The target is a cupin domain-containing protein from Actinomycetes.

Target sequence: MQSLVSMSFAEPTEIREFPHGRLELFDLHGSAVGRFVLEPGWHWSRDVAPLAGTETCQQRHVAYLVSGNLHVSMNDGAYGVVKSGEVIHIEPGHDAWTVGEETVTVLDFADVATYAVDSAALRAAR

Starting minibinder: NQQQSGGSRTDPNGKYRVFNQGDTAADRRGRRIMRRGVRIDRRIDRVAAVLKRRAKRAEASGDKALAARLRARIKRLNKLADRIAERYVELAEQ

Co-folded model of the target and the binder:
């Protein structure tokens, strides 16, 4: 068992594709980093909800927006656009979509592996 | 001035954004408007989900014509949902 590991973002452990984007997973010895690459037209409730099995995202996120602009709408009515360079905290119960024509890249350090790995459909993907 | 995050002061200088989550009349109105928009979007998504399941069954049975018609309806619903979402954001920002 290695006690120190590193990875290049060029070589994800796993890639899960969905319409208008993908999730790249980096399994760092039980510590998972996710990189979302979301193209214009991406919308969580249309593109990801089928994989998650919920109407809105129920995952907590703690993330850094590398590029682009991302609209987030909370079920309780809070909303706004997160811009590149911001570190964000998103509670469960939300929807999201890309704003404008720029690709949105998000690095997510919350327990995203539970979300992406625990789905039977996502575990079958390579 | 908005400093609310969990009931106690969480940032002495108020440096992080709390969006429309304050106690002003504008913030309360914006949250109410966006909650309404979320409910409408959910209804559209539920209809689209029913159509998606029907389209999958049609493809599995080899009925490509029905599957194509259902996917075209889904596309139209998604465009409607986009227009509605944009409108509700505009209203909440007023």
């Amino acid at each position: 068992m290695q006690s120190l590991v590193s990875m290049s973002f060029a070589e994800p452990t796993e890639i899960r594709e969905f319409p208008h984007g993908r999730l790249e997973l980096f399994d760092l010895h039980g510590s998972a980093v996710g990189r979302f690459v979301l193209e214009p037209g991406w919308h969580w409730s249309r593109d990801v909800a089928p994989l998650a099995g919920t109407e809105t995202c129920q995952q907590r996120h703690v993330a850094y927006l590398v590029s682009g602009n991302l609209h987030v709408s909370m079920n309780d009515g809070a909303y706004g656009v997160v811009k590149s360079g911001e570190v964000i905290h998103i509670e469960p119960g939300h929807d999201a979509w890309t704003v404008g024509e720029e690709t949105v890249t998000v690095l997510d350090f919350a327990d995203v592996a539970t979300y992406a790995v625990d789905s039977a459909a996502l575990r079958a993907a390579r | 001035n908005q400093q609310q995050s969990g009931g106690s002061r969480t940032d002495p200088n108020g440096k992080y954004r709390v969006f429309n989550q304050g106690d002003t009349a504008a913030d309360r109105r914006g949250r109410r408007i966006m909650r309404r928009g979320v409910r409408i979007d959910r209804r559209i998504d539920r209809v689209a989900a029913v159509l998606k399941r029907r389209a999958k069954r049609a493809e599995a049975s080899g009925d490509k014509a029905l599957a194509a018609r259902l996917r075209a309806r889904i596309k139209r619903l998604n465009k409607l949902a986009d227009r509605i979402a944009e409108r509700y954001v505009e209203l909440a920002e007023q």

All structures and binding effects here are computed estimates, and none has been tested by experiment.

Problem: Binder Asp45, in the first helix, hydrogen-bonds to target Ser45. What does Asp45→Phe do?

Solution: Predicted affinity increases, and this mutant becomes the current lead. Phe45 lies against target His43, Ser45 and Arg46, while binder Met34 and Val38 gain contact with target Trp97. Covering this patch with a ring probably outweighs the lost hydrogen bond.

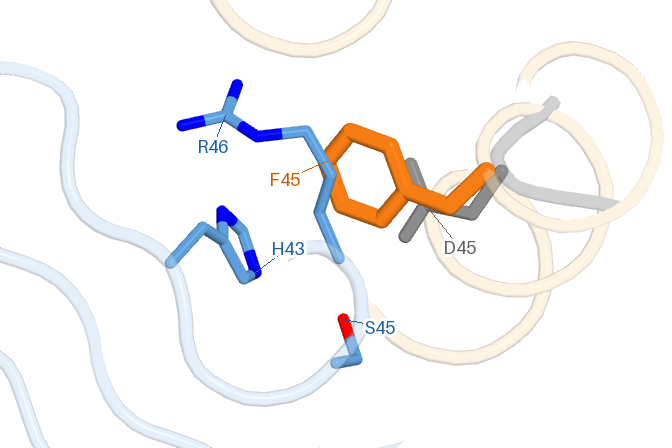
Asp45→Phe near target His43, Ser45 and Arg46, with the old side chain gray, the new one orange and target residues blue. Throughout, dashed lines are the polar contacts of just the one model drawn; the text counts only contacts that most of the models share.

Problem: In the first helix, binder Arg31 touches target Gly77, Arg35 hydrogen-bonds to the target's Asp76 backbone, and Phe45 covers its new patch. How does Arg31→His/Arg35→His/Phe45→Asn fare?

Solution: It is far inferior by the score. His31 still meets target Gly77, but His35 only grazes Asn75, and Asn45 trades the ring's packing for a hydrogen bond to Ser45. Either loss could be responsible.

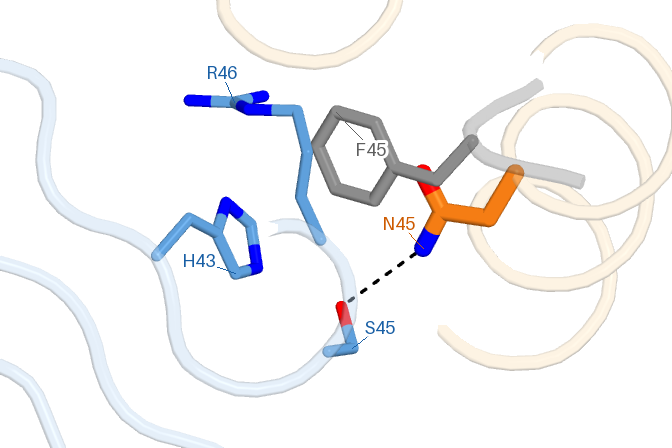
Phe45→Asn beside target His43, Ser45 and Arg46.

Problem: Binder Ala49 (first helix) and Tyr88 (second helix) make no stable contact, and Asn78 (second helix) just brushes target Arg46. What follows from Ala49→Arg/Asn78→Asp/Tyr88→Phe?

Solution: The trio is expected to enhance affinity, and all three are kept. Arg49 hydrogen-bonds to the target's Ser45 backbone and rests on Pro50, Asp78 forms a salt bridge with target Arg46, and Phe88 stays unengaged. The two new polar links plausibly secure this end of the interface.

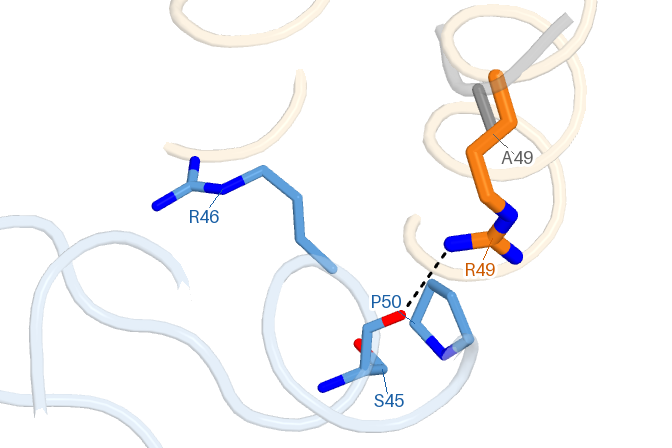
Ala49→Arg with target Ser45, Arg46 and Pro50.

Problem: Binder Arg35 grips the target loop at Asp76 and Gly77, and Asp78 pairs with target Arg46. What is the effect of Arg35→Ala/Asp78→Asn?

Solution: Predicted affinity decreases. Ala35 hardly reaches the loop, and neutral Asn78 cannot form the salt bridge. Both losses may contribute.

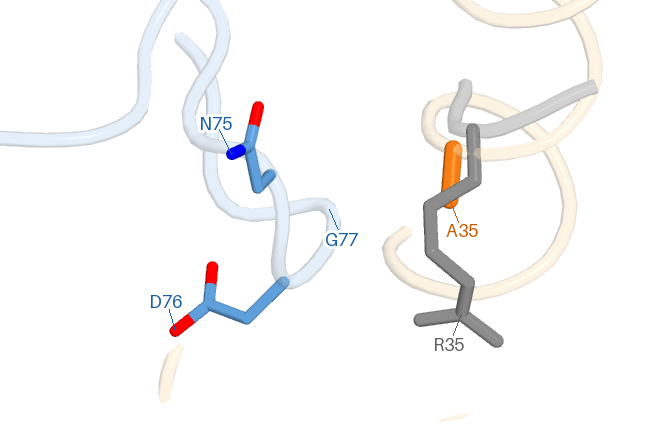
Arg35→Ala next to target Asn75, Asp76 and Gly77.

Problem: Binder Arg46, in the first helix, only skims target Glu55 in the current lead. Does Arg46→Tyr matter?

Solution: Predicted affinity is essentially unchanged, so the current lead stays. Tyr46 finds no lasting partner, suggesting that this position contributes little.

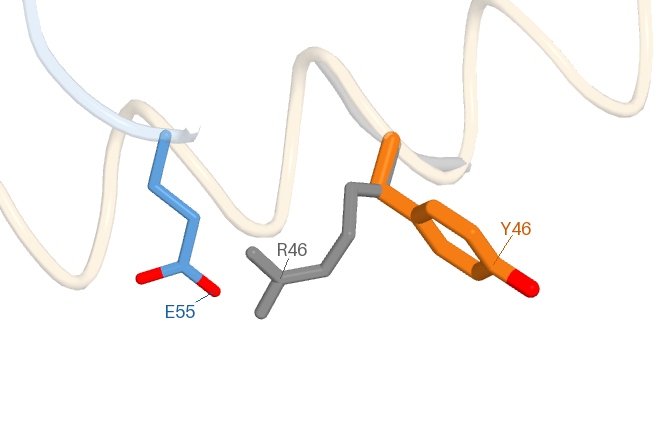
Arg46→Tyr and target Glu55.

Problem: Binder Arg49 engages the target's Ser45 backbone and Pro50. What happens with Arg49→Lys?

Solution: The mutation is expected to reduce affinity sharply. Lys49 keeps the charge but holds neither contact. Arginine's longer reach and flat, hydrogen-bonding guanidinium group seem to be what count.

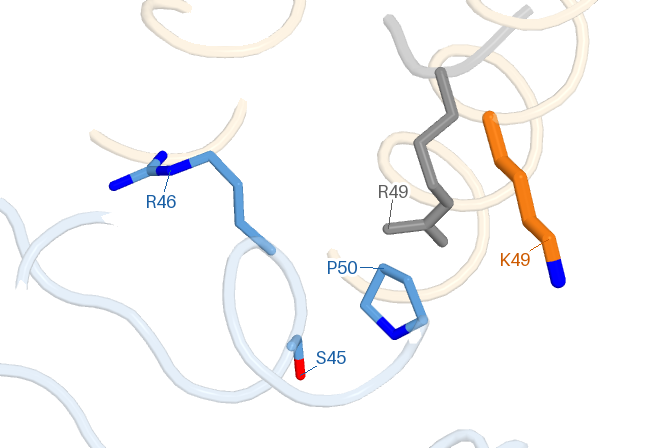
Arg49→Lys near target Ser45, Arg46 and Pro50.

Problem: Binder Met34, in the first helix, sits against target Tyr79, and Phe45 against target His43, Ser45 and Arg46. How does Met34→Arg/Phe45→Ile compare?

Solution: It is expected to hurt badly. No reliable bound arrangement emerges, so there are no contacts to interpret. A charge among aromatic residues or the loss of the flat ring could be to blame.

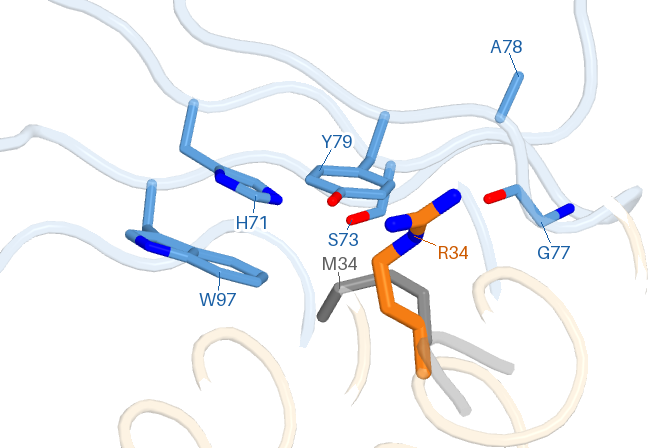
Met34→Arg overlaid on the current lead's pose, with target His71, Ser73, Tyr79 and Trp97.

Problem: Binder Arg17, on the second strand, forms a salt bridge with target Glu86 and a hydrogen bond to the Val81 backbone. Binder Val89, in the second helix, lightly touches target His71, Tyr79 and Trp97. What does Arg17→Gln/Val89→Ile bring?

Solution: The mutant is inferior by the score. Ile89 settles against target His71, but Gln17 loses both polar links, which probably cost more than the added packing returns.

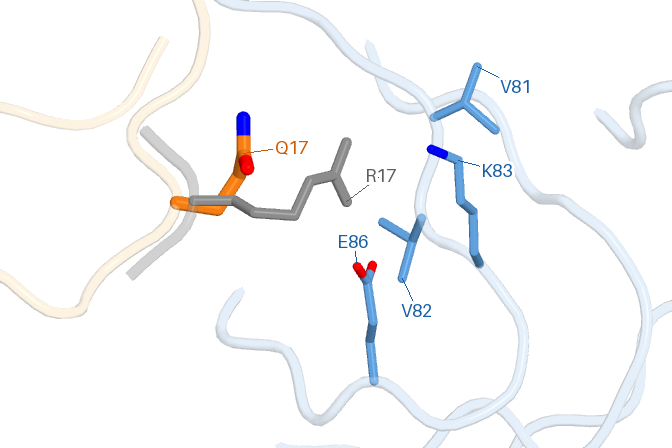
Arg17→Gln by target Val81, Lys83 and Glu86.

Problem: Binder Arg35 bonds to the target's Asp76 backbone, while Asp41, also in the first helix, grazes target His43. What comes of Arg35→Gln/Asp41→Val?

Solution: The pair is expected to help and joins the current lead. Gln35 bonds to the target's Asn75 backbone instead, still lying against Asp76 and Gly77, and Val41 remains in slight contact with His43. Glutamine may fit the loop better, or removing an acid that began near target Asp95 may ease repulsion.

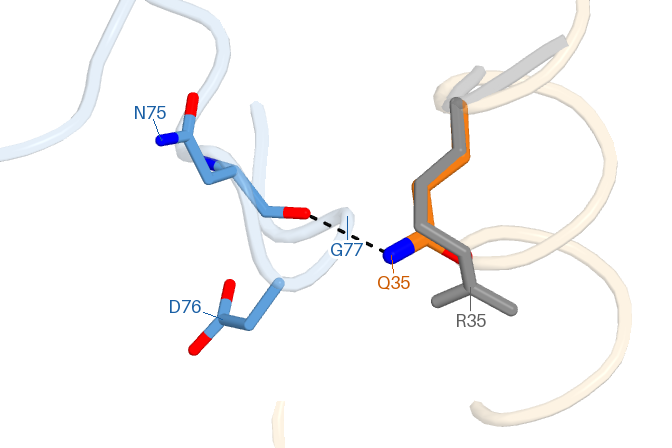
Arg35→Gln alongside target Asn75, Asp76 and Gly77.

Problem: Binder Phe19, on the second strand, lies across target Tyr79 and Gly80. How does Phe19→Val perform?

Solution: Predicted affinity decreases. Val19 touches target Tyr79 and makes a backbone hydrogen bond with it, but leaves Gly80, and binder Asn20 loses its bonds to target Gly77 and Tyr79. The ring likely helps seat this whole segment.

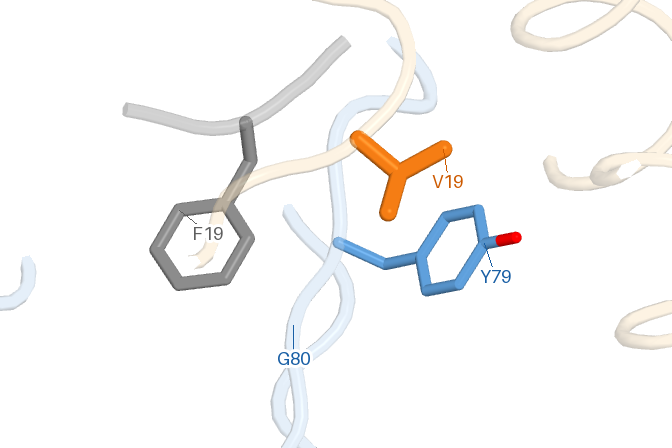
Phe19→Val against target Tyr79 and Gly80.

Problem: Binder Ala92, near the end of the second helix, touches target Tyr79. What does Ala92→Arg change?

Solution: Predicted affinity decreases steeply. Arg92 still meets Tyr79, but binder Glu93 no longer does, and binder Asn20 loses its bond to target Gly77. The long side chain may disturb a snug fit.

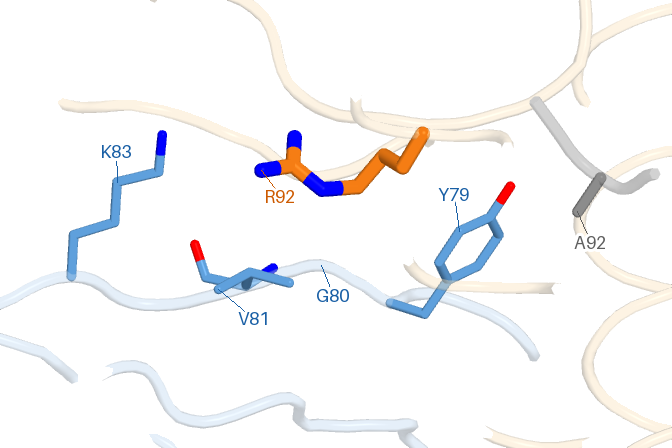
Ala92→Arg near target Tyr79, Gly80, Val81 and Lys83.

Problem: Binder Gln21, in a loop, touches target Ala78, Arg42 in the first helix forms a salt bridge with target Glu55, and Ala92 meets target Tyr79. How does Gln21→Tyr/Arg42→Tyr/Ala92→Ser rank?

Solution: It is inferior by the score. Tyr21 loses contact, Tyr42 touches target Glu55 without pairing charges, and Ser92 stays on Tyr79. The missing salt bridge is one plausible cause among several.

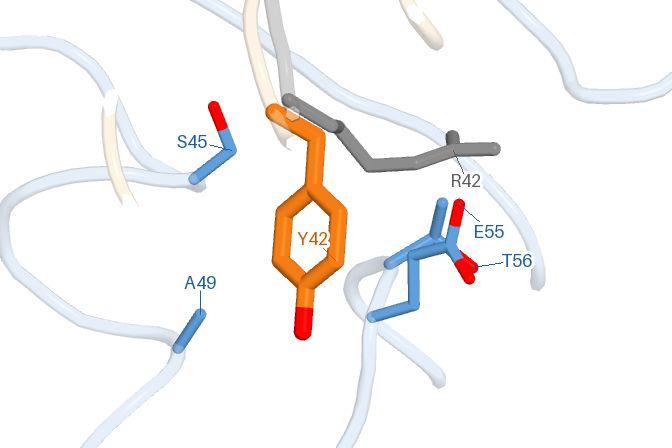
Arg42→Tyr with target Ser45, Ala49, Glu55 and Thr56.

Problem: Binder Arg31 rests on target Gly77, and Ala92 on target Tyr79. What results from Arg31→Lys/Ala92→Gly?

Solution: The combination is expected to reduce affinity. Lys31 keeps its contact, while Gly92 swaps packing for a hydrogen bond from its backbone to Tyr79. Binder Asn20, Gln21 and Glu93 also lose contacts. Removing the methyl group may loosen the helix and its fit, though Lys31 could share responsibility.

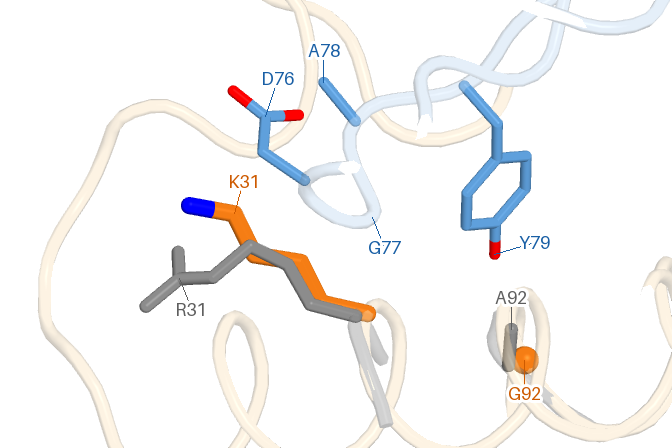
Arg31→Lys/Ala92→Gly around target Asp76, Gly77, Ala78 and Tyr79.

Problem: Binder Gly30, in the first helix, brushes target Gly77 and Tyr79, and Val41 brushes target His43. What does Gly30→Trp/Val41→Asp do?

Solution: It is far inferior by the score, and modeling cannot place it dependably on the target. Tryptophan may be too bulky here. The starting design docked with Asp41, which makes that mutation the weaker suspect.

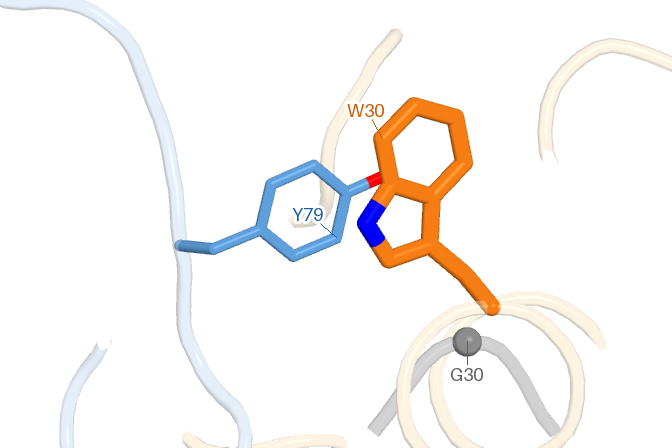
Gly30→Trp overlaid on the current lead's pose, beside target Tyr79.

Problem: Binder Asn20, in a loop, bonds to the backbone of target Gly77 and Tyr79, Gln21 touches target Ala78, and Ala85 in the second helix meets target Trp97. What about Asn20→Tyr/Gln21→Leu/Ala85→Phe?

Solution: The mutant is expected to hurt greatly, and its bound position is uncertain. Losing asparagine's backbone-binding amide or crowding target Trp97 could explain this, but no contacts are available to decide.

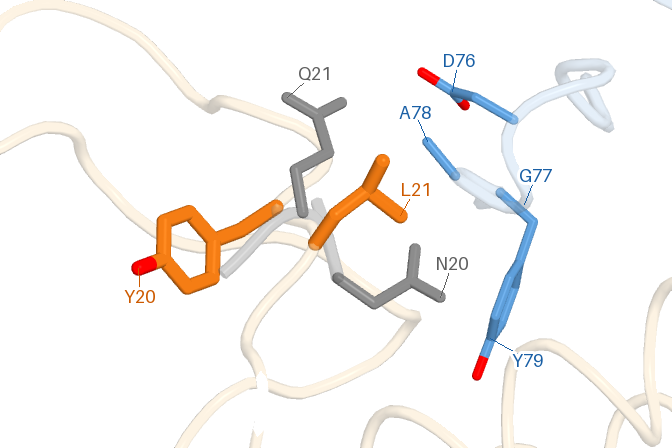
Asn20→Tyr/Gln21→Leu near target Asp76, Gly77, Ala78 and Tyr79.

Problem: Binder Met34 contacts target Tyr79, and Gln35 holds the target loop from Asn75 to Gly77. How does Met34→Tyr/Gln35→Ala turn out?

Solution: Predicted affinity decreases markedly. Tyr34 hydrogen-bonds to target His71 and Ser73 and still touches Tyr79. However, Ala35 releases the loop, and binder Asn20, Gln21 and Arg31 lose contacts at target Gly77 and Ala78. The new bonds apparently cannot make up for that.

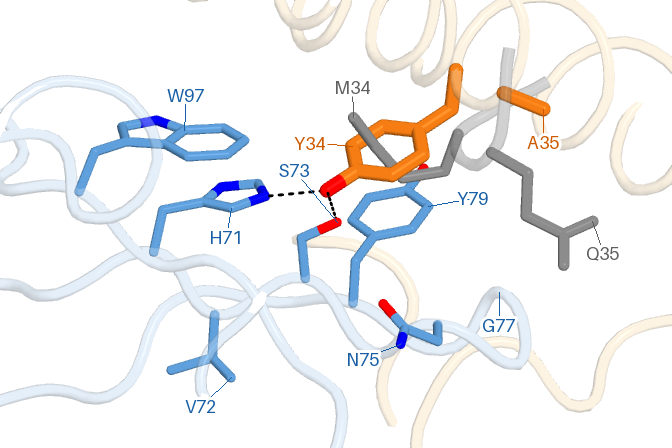
Met34→Tyr/Gln35→Ala with target His71, Ser73, Asn75, Gly77, Tyr79 and Trp97.

The best design carries Arg35→Gln/Asp41→Val/Asp45→Phe/Ala49→Arg/Asn78→Asp/Tyr88→Phe. It is far superior to the start by the score, with a confidently modeled interface.

Final sequence: NQQQSGGSRTDPNGKYRVFNQGDTAADRRGRRIMQRGVRIVRRIFRVARVLKRRAKRAEASGDKALAARLRARIKRLDKLADRIAERFVELAEQ

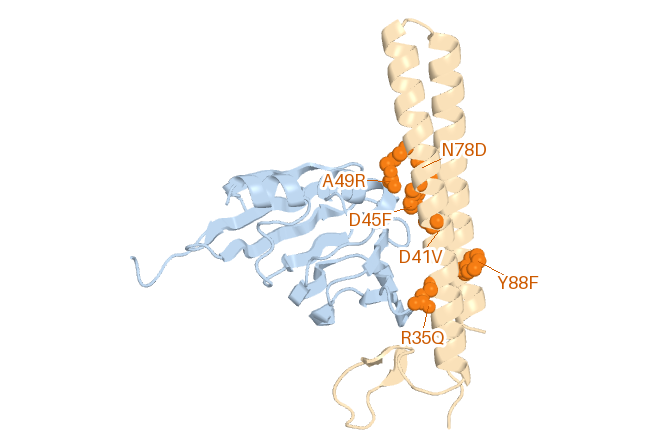
The final complex, with the target pale blue, the binder pale orange and side chains that differ from the start as orange spheres.

The predictions favor a binder that covers target His43, Ser45 and Arg46 with phenylalanine at binder position 45, and reaches the Ser45 backbone and Pro50 with arginine at 49. Around target Tyr79, they favor binder Phe19 and a small Ala92. Single mutations support these four choices.

Evidence from combined mutations is less certain. It favors the amides of binder Asn20 and Gln35 along the target backbone from Asn75 to Tyr79, with nonpolar Met34 nearby. It also favors opposite charges, with binder Arg17, Arg42 and Asp78 facing target Glu86, Glu55 and Arg46, respectively.

The models argue against lysine at binder position 49, valine at 19 and arginine at 92. More tentatively, they disfavor alanine at 35 and bulky rings at 20, 30 and 85.